The target was a DUF4327 domain-containing protein from Cyanophyceae: MTQQVIHPMVKLQRNVQSLVDSQIIKPTDSIWKIALLYGDEWQHWKRELADFGFTMQDPVKELLAVEGWDEE

The starting binder was a nanobody: QVQLVESGGGLVQAGGSLRLSCAASGSVRRLGKMGWYRQAPGKQREVVATSSTTGTPNYADSVKGRFTISRDNDKNTVDLQMNNLKPEDTADYYCRARILRPTGRIGTYWGQGTQVTVSS

A model of the two together, with the target as the first chain:
């Protein structure tokens, strides 16, 4: 398992956590609220989130609770 | 513990049909993308069909129009309907899924495989 490169979803989590910490969004907000902040890049993130089983209606806290990505 | 269990493989004559099924068992918090892959002897494993969490399919060019992927999120299953089979479709077929476990960790899981043999 090559885990020396930070997984892109961890980067997303950190950015989203920063938004929660700054009170720009709430942990109970739906994931679609992040779309307003990512602009053109959102279609990429939407696809990645869907591949991992998240929908736009899921609360942000469910994304933030993931502790490992692409583990074998 | 989580397992993917395939069924439906076998021997079929060219032009025939088979339906493969894959069920996820055990403690599953979320199911992500699911799919079918195949590997013929001496060749690299290749993607055959995938289904997004919302059911959007994607197919390898070699199977478009002949194979149909479908998923049932209530049963945690993904099926592959294979029509108009050709000898070139002979391979071991593997189910693959992204699964969020109750531990909060997401991994990629593979089934043990089911053999499909298409005789001419």
């Amino acid at each position: 398992m090559t885990q020396q490169v930070i997984h892109p979803m961890v980067k997303l989590q950190r950015n989203v956590q920063s938004l929660v910490d700054s009170q720009i969004i709430k942990p109970t907000d739906s994931i679609w609220k992040i779309a307003l902040l990512y602009g053109d890049e959102w279609q990429h993130w939407k696809r990645e989130l869907a591949d991992f089983g998240f929908t736009m209606q899921d609360p942000v806290k469910e994304l933030l609770a993931v502790e490992g990505w692409d583990e074998e | 513990q989580v397992q993917l269990v395939e069924s439906g493989g076998g021997l079929v004559q060219a032009g025939g049909s088979l339906r493969l099924s894959c069920a996820a068992s055990g403690s599953v918090r979320r199911l992500g993308k699911m799919g079918w892959y195949r590997q013929a002897p001496g060749k690299q494993r290749e993607v055959v069909a995938t289904s997004s969490t919302t059911g959007t399919p994607n197919y390898a060019d070699s199977v478009k129009g002949r194979f149909t992927i479908s998923r049932d999120n209530d049963k945690n299953t993904v099926d592959l309907q294979m029509n108009n089979l050709k000898p070139e479709d002979t391979a071991d077929y593997y189910c693959r899924a992204r699964i969020l476990r109750p531990t909060g960790r997401i991994g990629t899981y593979w089934g043990q495989g089911t053999q499909v043999t298409v005789s001419s």

Residues are numbered sequentially along each chain, not by an antibody scheme. The site lay toward the target's C-terminus, where the nonpolar A50, F52, F54, A65, V66 and W69 sat among the acidic D51, D58, E62, E67, D70, E71 and E72. The binder's CDR1 and CDR2 met the stretch from A50 to E62, while CDR3 reached F52 and ran along the loop beginning at V66.

All complexes here were modeled, so structures and binding outcomes alike are predictions, not measurements. Each mutant was built on the baseline, the best design up to that point. Mutated residues always belong to the binder, and their contact partners to the target.

## Mutant 1

R30->H + T53->Y altered CDR1 and CDR2. R30 had formed salt bridges with the target's D58 and E62, packed against F54 and hydrogen-bonded to the G53 backbone. T53 had touched G53 and hydrogen-bonded to the A50 backbone.

Relative to the baseline, the pair was likely detrimental to binding. No reliable pose emerged. Histidine is shorter than arginine and mostly uncharged, and tyrosine is much bulkier than threonine, so either could have been responsible.

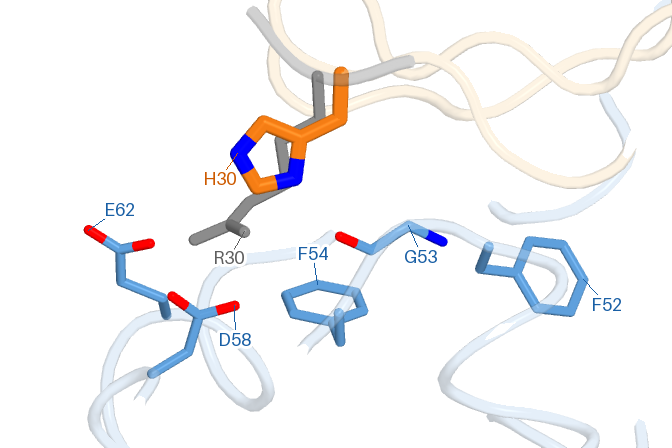
R30->H near the target's G53, F54, D58 and E62, with the old side chain gray, the new one orange and target residues blue. In every panel, a dashed line is a polar contact in that particular model; some don't hold up in repeat predictions, and the text doesn't count them.

## Mutant 2

R30->L + I106->M + T108->R replaced the same arginine and two CDR3 residues. I106 had rested against the target's F52, V66 and W69, with backbone hydrogen bonds to G68, D70 and E71. T108 had paired its backbone with E71.

This binder was expected to bind less avidly than the baseline, and it could not be placed with confidence. Leucine cannot form R30's salt bridges, a plausible cost that was not separable from the other mutations.

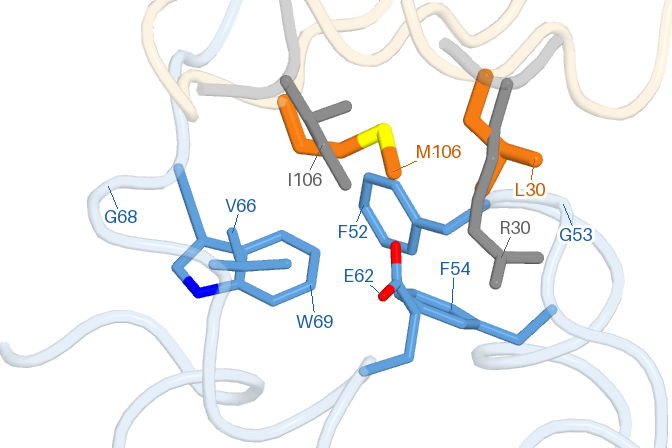
I106->M and R30->L with the target's F52, F54, E62, V66 and W69.

## Mutant 3

G104->L added a side chain in CDR3, where glycine had offered only a backbone hydrogen bond to the target's E67.

The mutation probably left the binder binding more tightly, and it was carried forward. L104 kept the hydrogen bond and also packed against E67. Even a charged residue has nonpolar carbons, and covering those of glutamate may explain the gain.

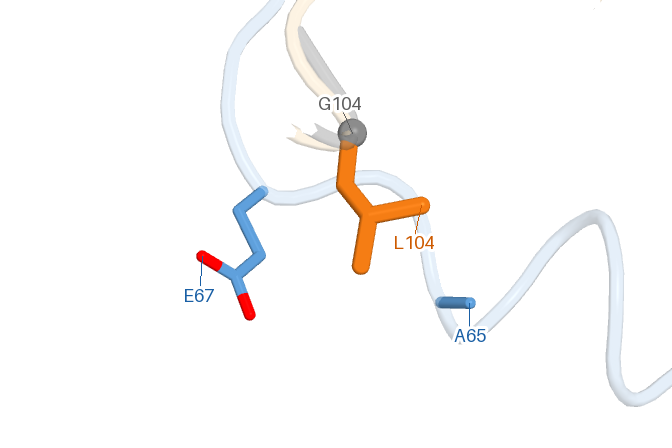
G104->L beside the target's A65 and E67.

## Mutant 4

L31->P + R98->M changed a CDR1 residue that had grazed the target's G53 and a CDR3 residue that had contacted F52 and formed a salt bridge with D70.

Taken together, the mutations appeared to disfavor predicted binding. The modeled placement was uncertain. Proline restricts the backbone and may have distorted CDR1 next to R30, though a contribution from M98 could not be excluded.

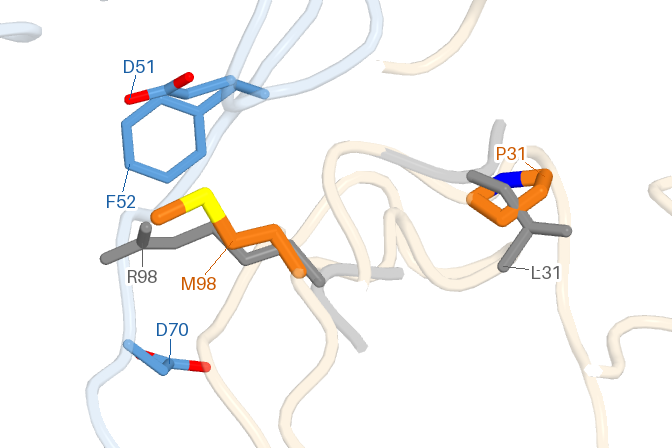
R98->M and L31->P near the target's D51, F52 and D70.

## Mutant 5

L31->F + L104->I + I106->M exchanged nonpolar residues for others. L31 had brushed the target's G53, L104 had lain against E67, and I106 had covered F52, V66 and W69.

The combination was likely very detrimental to binding compared with the baseline, and it yielded no trustworthy complex. Since all three positions stayed hydrophobic, side-chain shape presumably mattered, although where was unclear.

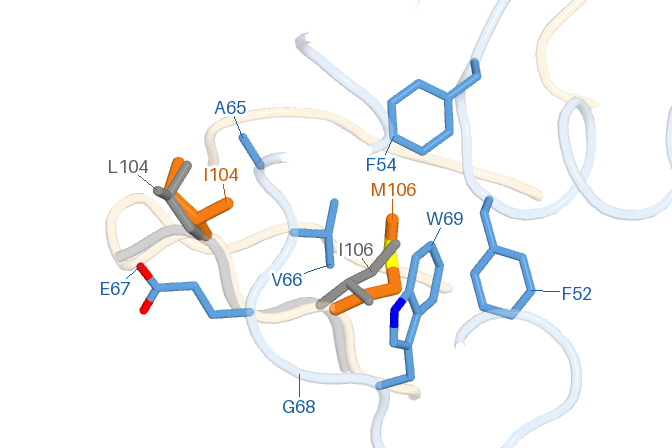
I106->M and L104->I with the target's F52, V66, E67 and W69.

## Mutant 6

R105->L removed a CDR3 arginine that had packed against the target's G68 and E71 and formed a salt bridge with the latter.

The binder was predicted to bind about as avidly as the baseline, which stayed in place. L105 lost the salt bridge but packed against E67 and E71. Nonpolar contact apparently could stand in for the charge pair.

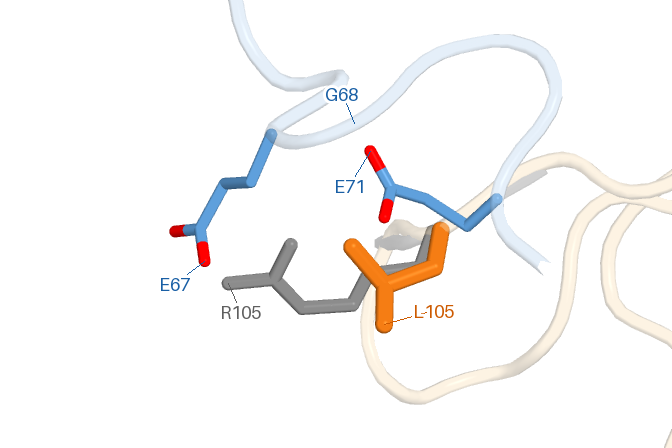
R105->L beside the target's E67, G68 and E71.

## Mutant 7

R105->S put a small polar residue in place of that same arginine, the partner of the target's G68 and E71.

This probably left the binder binding less tightly. S105 made only glancing contact with either residue. Read alongside leucine, serine suggested that position 105 needed enough side chain to lie along the target loop, whether charged or not.

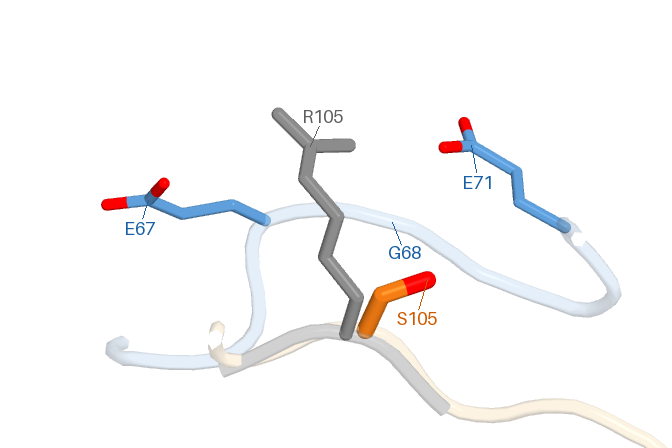
R105->S beside the target's E67, G68 and E71.

## Mutant 8

R30->E + R101->L reversed the charge facing the target's D58 and E62 and replaced a CDR3 arginine that had no stable contact.

Together, they appeared to disfavor modeled binding strongly. No convincing pose was found. Repulsion between E30 and the acidic pair was the natural suspect, although losing R101 also made the binder less positive toward an acidic site.

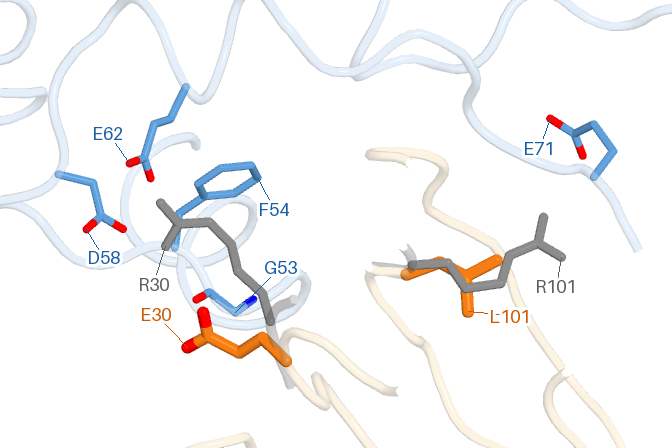
R30->E and R101->L with the target's F54, D58, E62 and E71.

## Mutant 9

L104->M + I106->F changed the residue lying against the target's E67 and the one covering F52, V66 and W69.

The pair was likely highly beneficial for binding relative to the baseline, and both mutations were carried forward. M104 kept its E67 contacts and reached A65. F106 added F54 to its packing partners, although only the G68 backbone bond persisted. Elsewhere, the binder's T53 gained a hydrogen bond to the target's G53 backbone, and R105 gained packing and a hydrogen bond at E67. The larger ring plausibly filled the aromatic patch better, but neither mutation was tested alone.

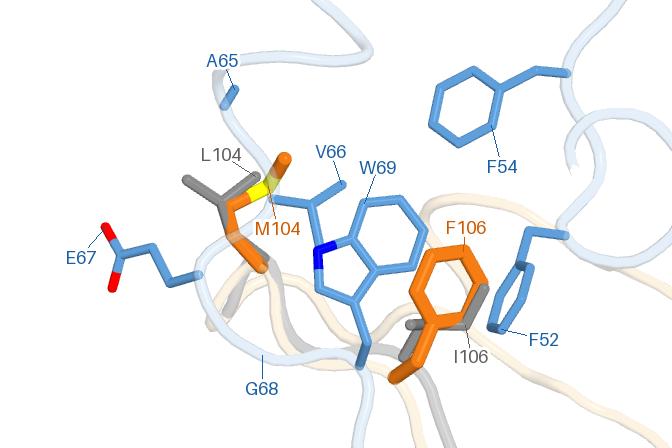
I106->F and L104->M against the target's F52, F54, A65, V66, E67 and W69.

## Mutant 10

R96->W + G107->L enlarged two CDR3 residues. R96 had made no lasting target contact, and G107 had only skimmed the target's D70.

This binder was expected to bind less avidly than the baseline. W96 also stayed off the target, while L107 packed against E71. The contacts did not explain the decline.

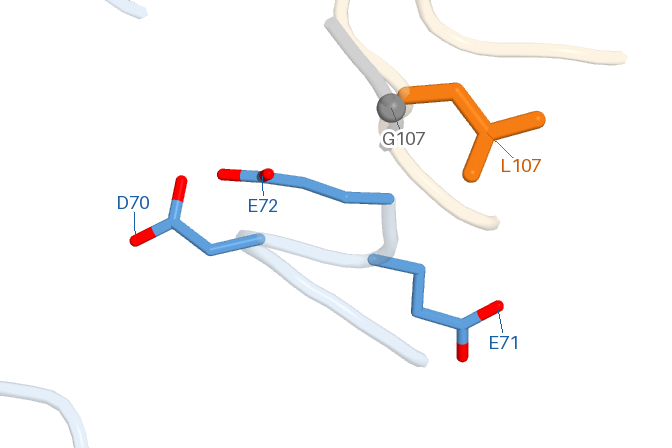
G107->L near the target's D70, E71 and E72.

## Mutant 11

R30->S + K33->R changed two basic CDR1 residues. R30 had engaged the target's G53, F54, D58 and E62. K33 had held D51 through packing, a backbone hydrogen bond and, in this baseline, a salt bridge.

The pair probably left the binder binding far less tightly. R33 preserved the D51 interactions, whereas S30 lost steady contact altogether, and the binder's L100 came away from the target's V66. That pointed to the loss of R30 as the likelier cause.

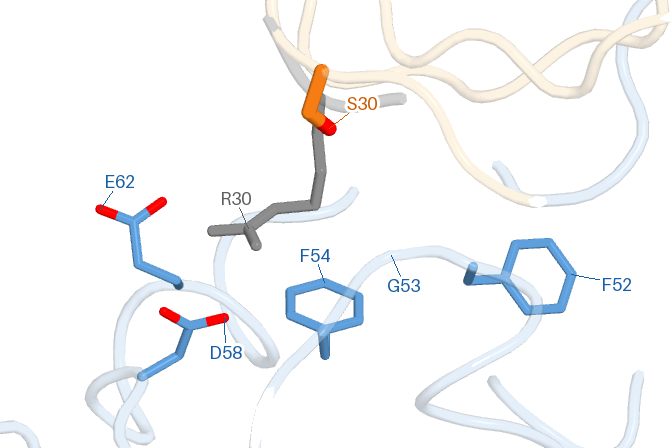
R30->S with the target's G53, F54, D58 and E62.

## Mutant 12

G107->A added a methyl group to the glycine that had lightly touched the target's D70.

Taken on its own, it appeared neutral for predicted binding and was not kept. A107 packed against E71, as L107 had. In neither mutant did that extra contact come with a better outcome, suggesting little to gain there.

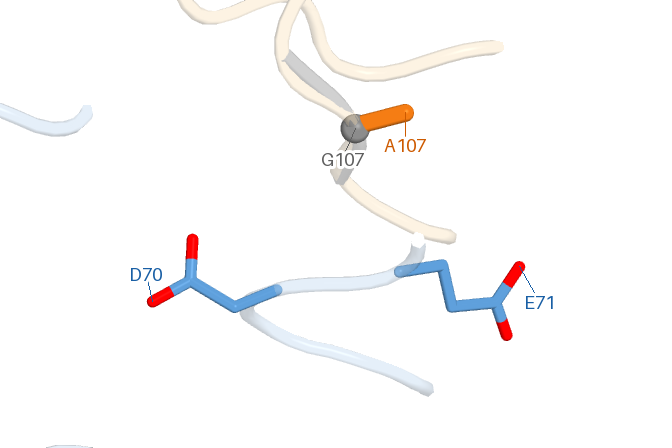
G107->A near the target's D70 and E71.

## Mutant 13

R29->H + T53->V + R98->T touched all three CDRs. R29 had formed a salt bridge with the target's E62. T53 had contacted G53 and hydrogen-bonded to the A50 and G53 backbones. R98 lay against F52, by now without its D70 salt bridge.

The set was likely beneficial for binding relative to the baseline, and all three were carried forward. H29 made no persistent contact, and T98 still touched F52. V53 lacked threonine's hydroxyl but kept the backbone-to-backbone bond with A50 and packed against both A50 and G53. The binder's S52 also gained contact with A50. Better packing there may have outweighed the lost polar interactions, but no mutation could be credited individually.

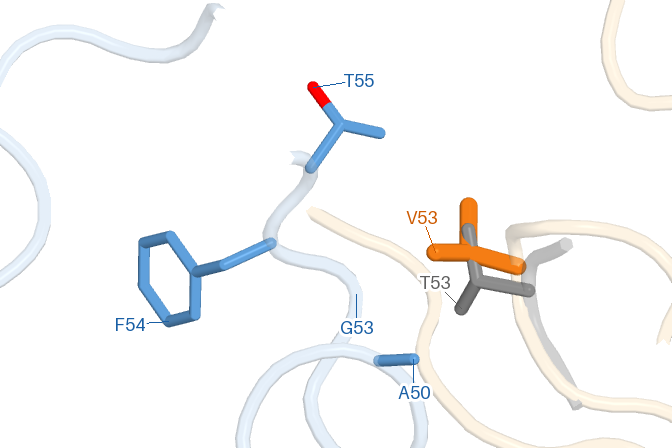
T53->V beside the target's A50, G53, F54 and T55.

## Mutant 14

K33->V + M104->G + F106->I replaced the lysine at the target's D51 and restored two starting residues. M104 had covered A65 and E67, and F106 had contacted F52, F54, V66 and W69.

The binder was predicted to bind much less avidly than the baseline, and it had no dependable pose. Undoing the earlier CDR3 gains was a likely contributor, with any effect of V33 mixed in.

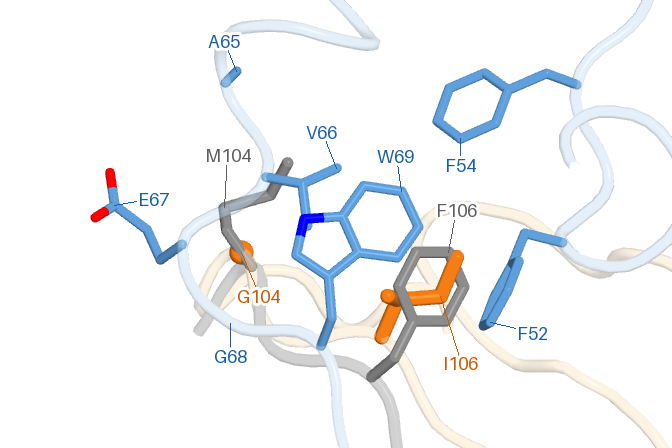
F106->I and M104->G with the target's F52, F54, A65, V66, E67 and W69.

## Mutant 15

S52->D + R105->N + F106->H altered the serine against the target's A50, the arginine spanning E67, G68 and E71, and the phenylalanine in the aromatic patch.

These mutations probably left the binder binding much less tightly. D52 still touched A50 but brought a negative charge close to the target's D51. N105 contacted only G68. H106 hydrogen-bonded to the F52 backbone but lost F54 and the E71 backbone bond, while M104 gained contact with V66. Repulsion and reduced packing could both have contributed.

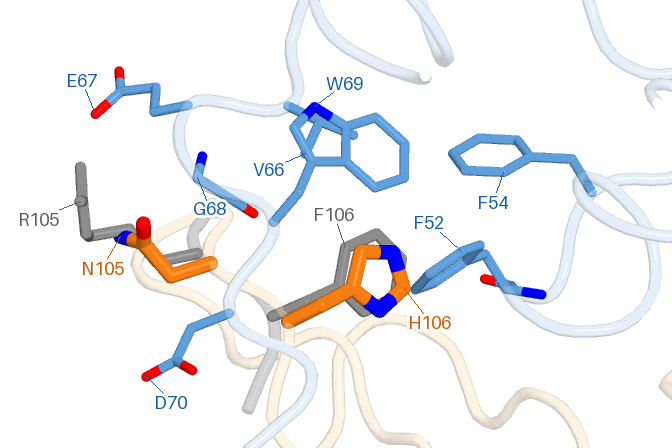
F106->H and R105->N with the target's F52, F54, V66, E67, G68 and W69.

## Mutant 16

K33->Y + R101->N + F106->E replaced the partner of the target's D51, an arginine just brushing E71, and the ring against F52, F54, V66 and W69.

As a group, they appeared to disfavor predicted binding sharply. The binder's position was left unresolved. Glutamate would put a charge in a nonpolar patch surrounded by acids, and the two lost positive charges may have compounded that.

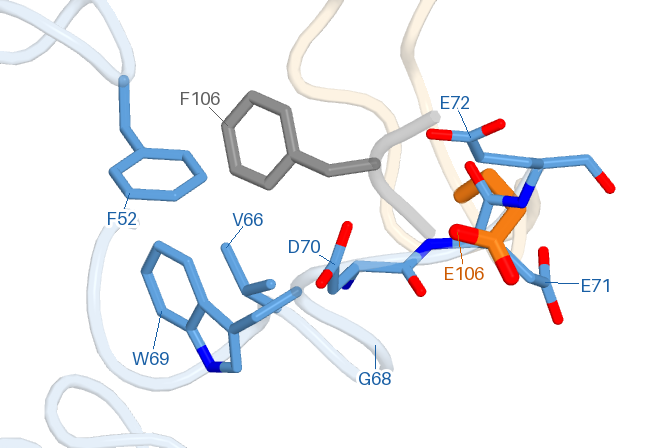
F106->E, laid onto the earlier design's pose, near the target's F52, V66, W69, D70 and E71.

## Mutant 17

T98->N + M104->I changed the residue touching the target's F52 and the one packed against A65 and E67, with backbone bonds to E67 and G68.

Against the baseline, the pair was likely very detrimental to binding. No credible pose resulted. Both mutants containing I104 fared much worse, hinting that branching next to the backbone fitted poorly, but neither isolated it. Asparagine may also have suited F52 less well.

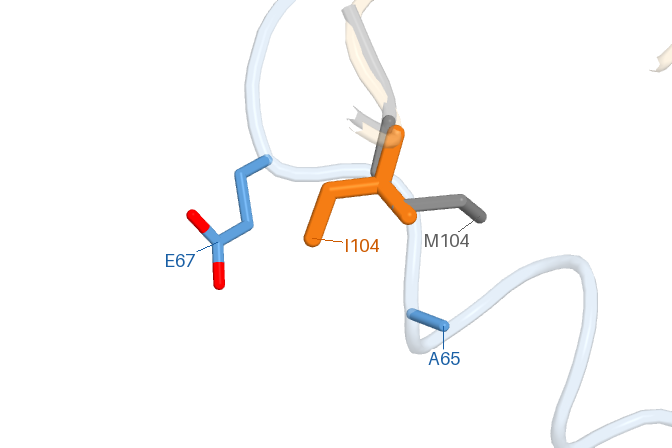
M104->I beside the target's A65 and E67.

## Mutant 18

G32->R + F106->L changed a CDR1 glycine lying just within reach of the target's D51, F52 and G53, along with the ring covering the aromatic patch.

The binder was expected to bind far less avidly than the baseline, and its placement was unreliable. Arginine may have been too large for the glycine's space, and leucine may have covered less of the patch.

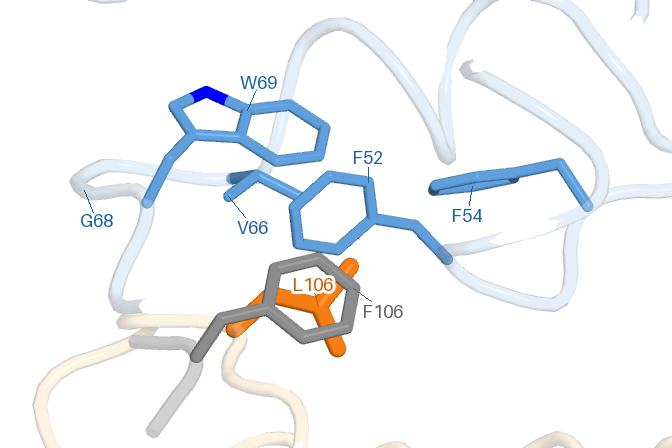
F106->L with the target's F52, F54, V66, G68 and W69.

## What the target wanted

The best design was mutant 13, predicted to bind far better than the start. It carried R29->H + T53->V + R98->T + G104->M + I106->F and had a confidently modeled interface.

Its sequence was: QVQLVESGGGLVQAGGSLRLSCAASGSVHRLGKMGWYRQAPGKQREVVATSSVTGTPNYADSVKGRFTISRDNDKNTVDLQMNNLKPEDTADYYCRATILRPTMRFGTYWGQGTQVTVSS

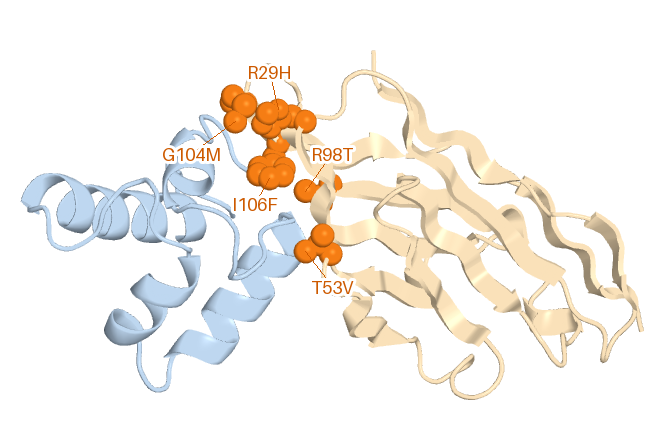
The final complex, with the target pale blue, the binder pale orange and side chains that differ from the start as orange spheres.

The predictions favored two anchors on the binder: arginine at 30, facing the target's D58 and E62, and phenylalanine at 106, against F52, F54, V66 and W69. Every mutant that replaced R30 or F106 fared worse, though always with other mutations present.

Around these anchors, they favored methionine or leucine over glycine at 104, along the target's E67, and a substantial side chain such as arginine or leucine at 105. Small residues at 52, 53 and 98 served against the target's A50, G53 and F52. K33 held D51, L100 touched V66, and backbone hydrogen bonds tied CDR3 to the target's loop. The salt bridges of R29, R98 and R105 appeared dispensable.

The predictions argued against shrinking 105 to serine and, less directly, against acidic residues at 30, 52 or 106, isoleucine at 104, and bulk at 32 or 53.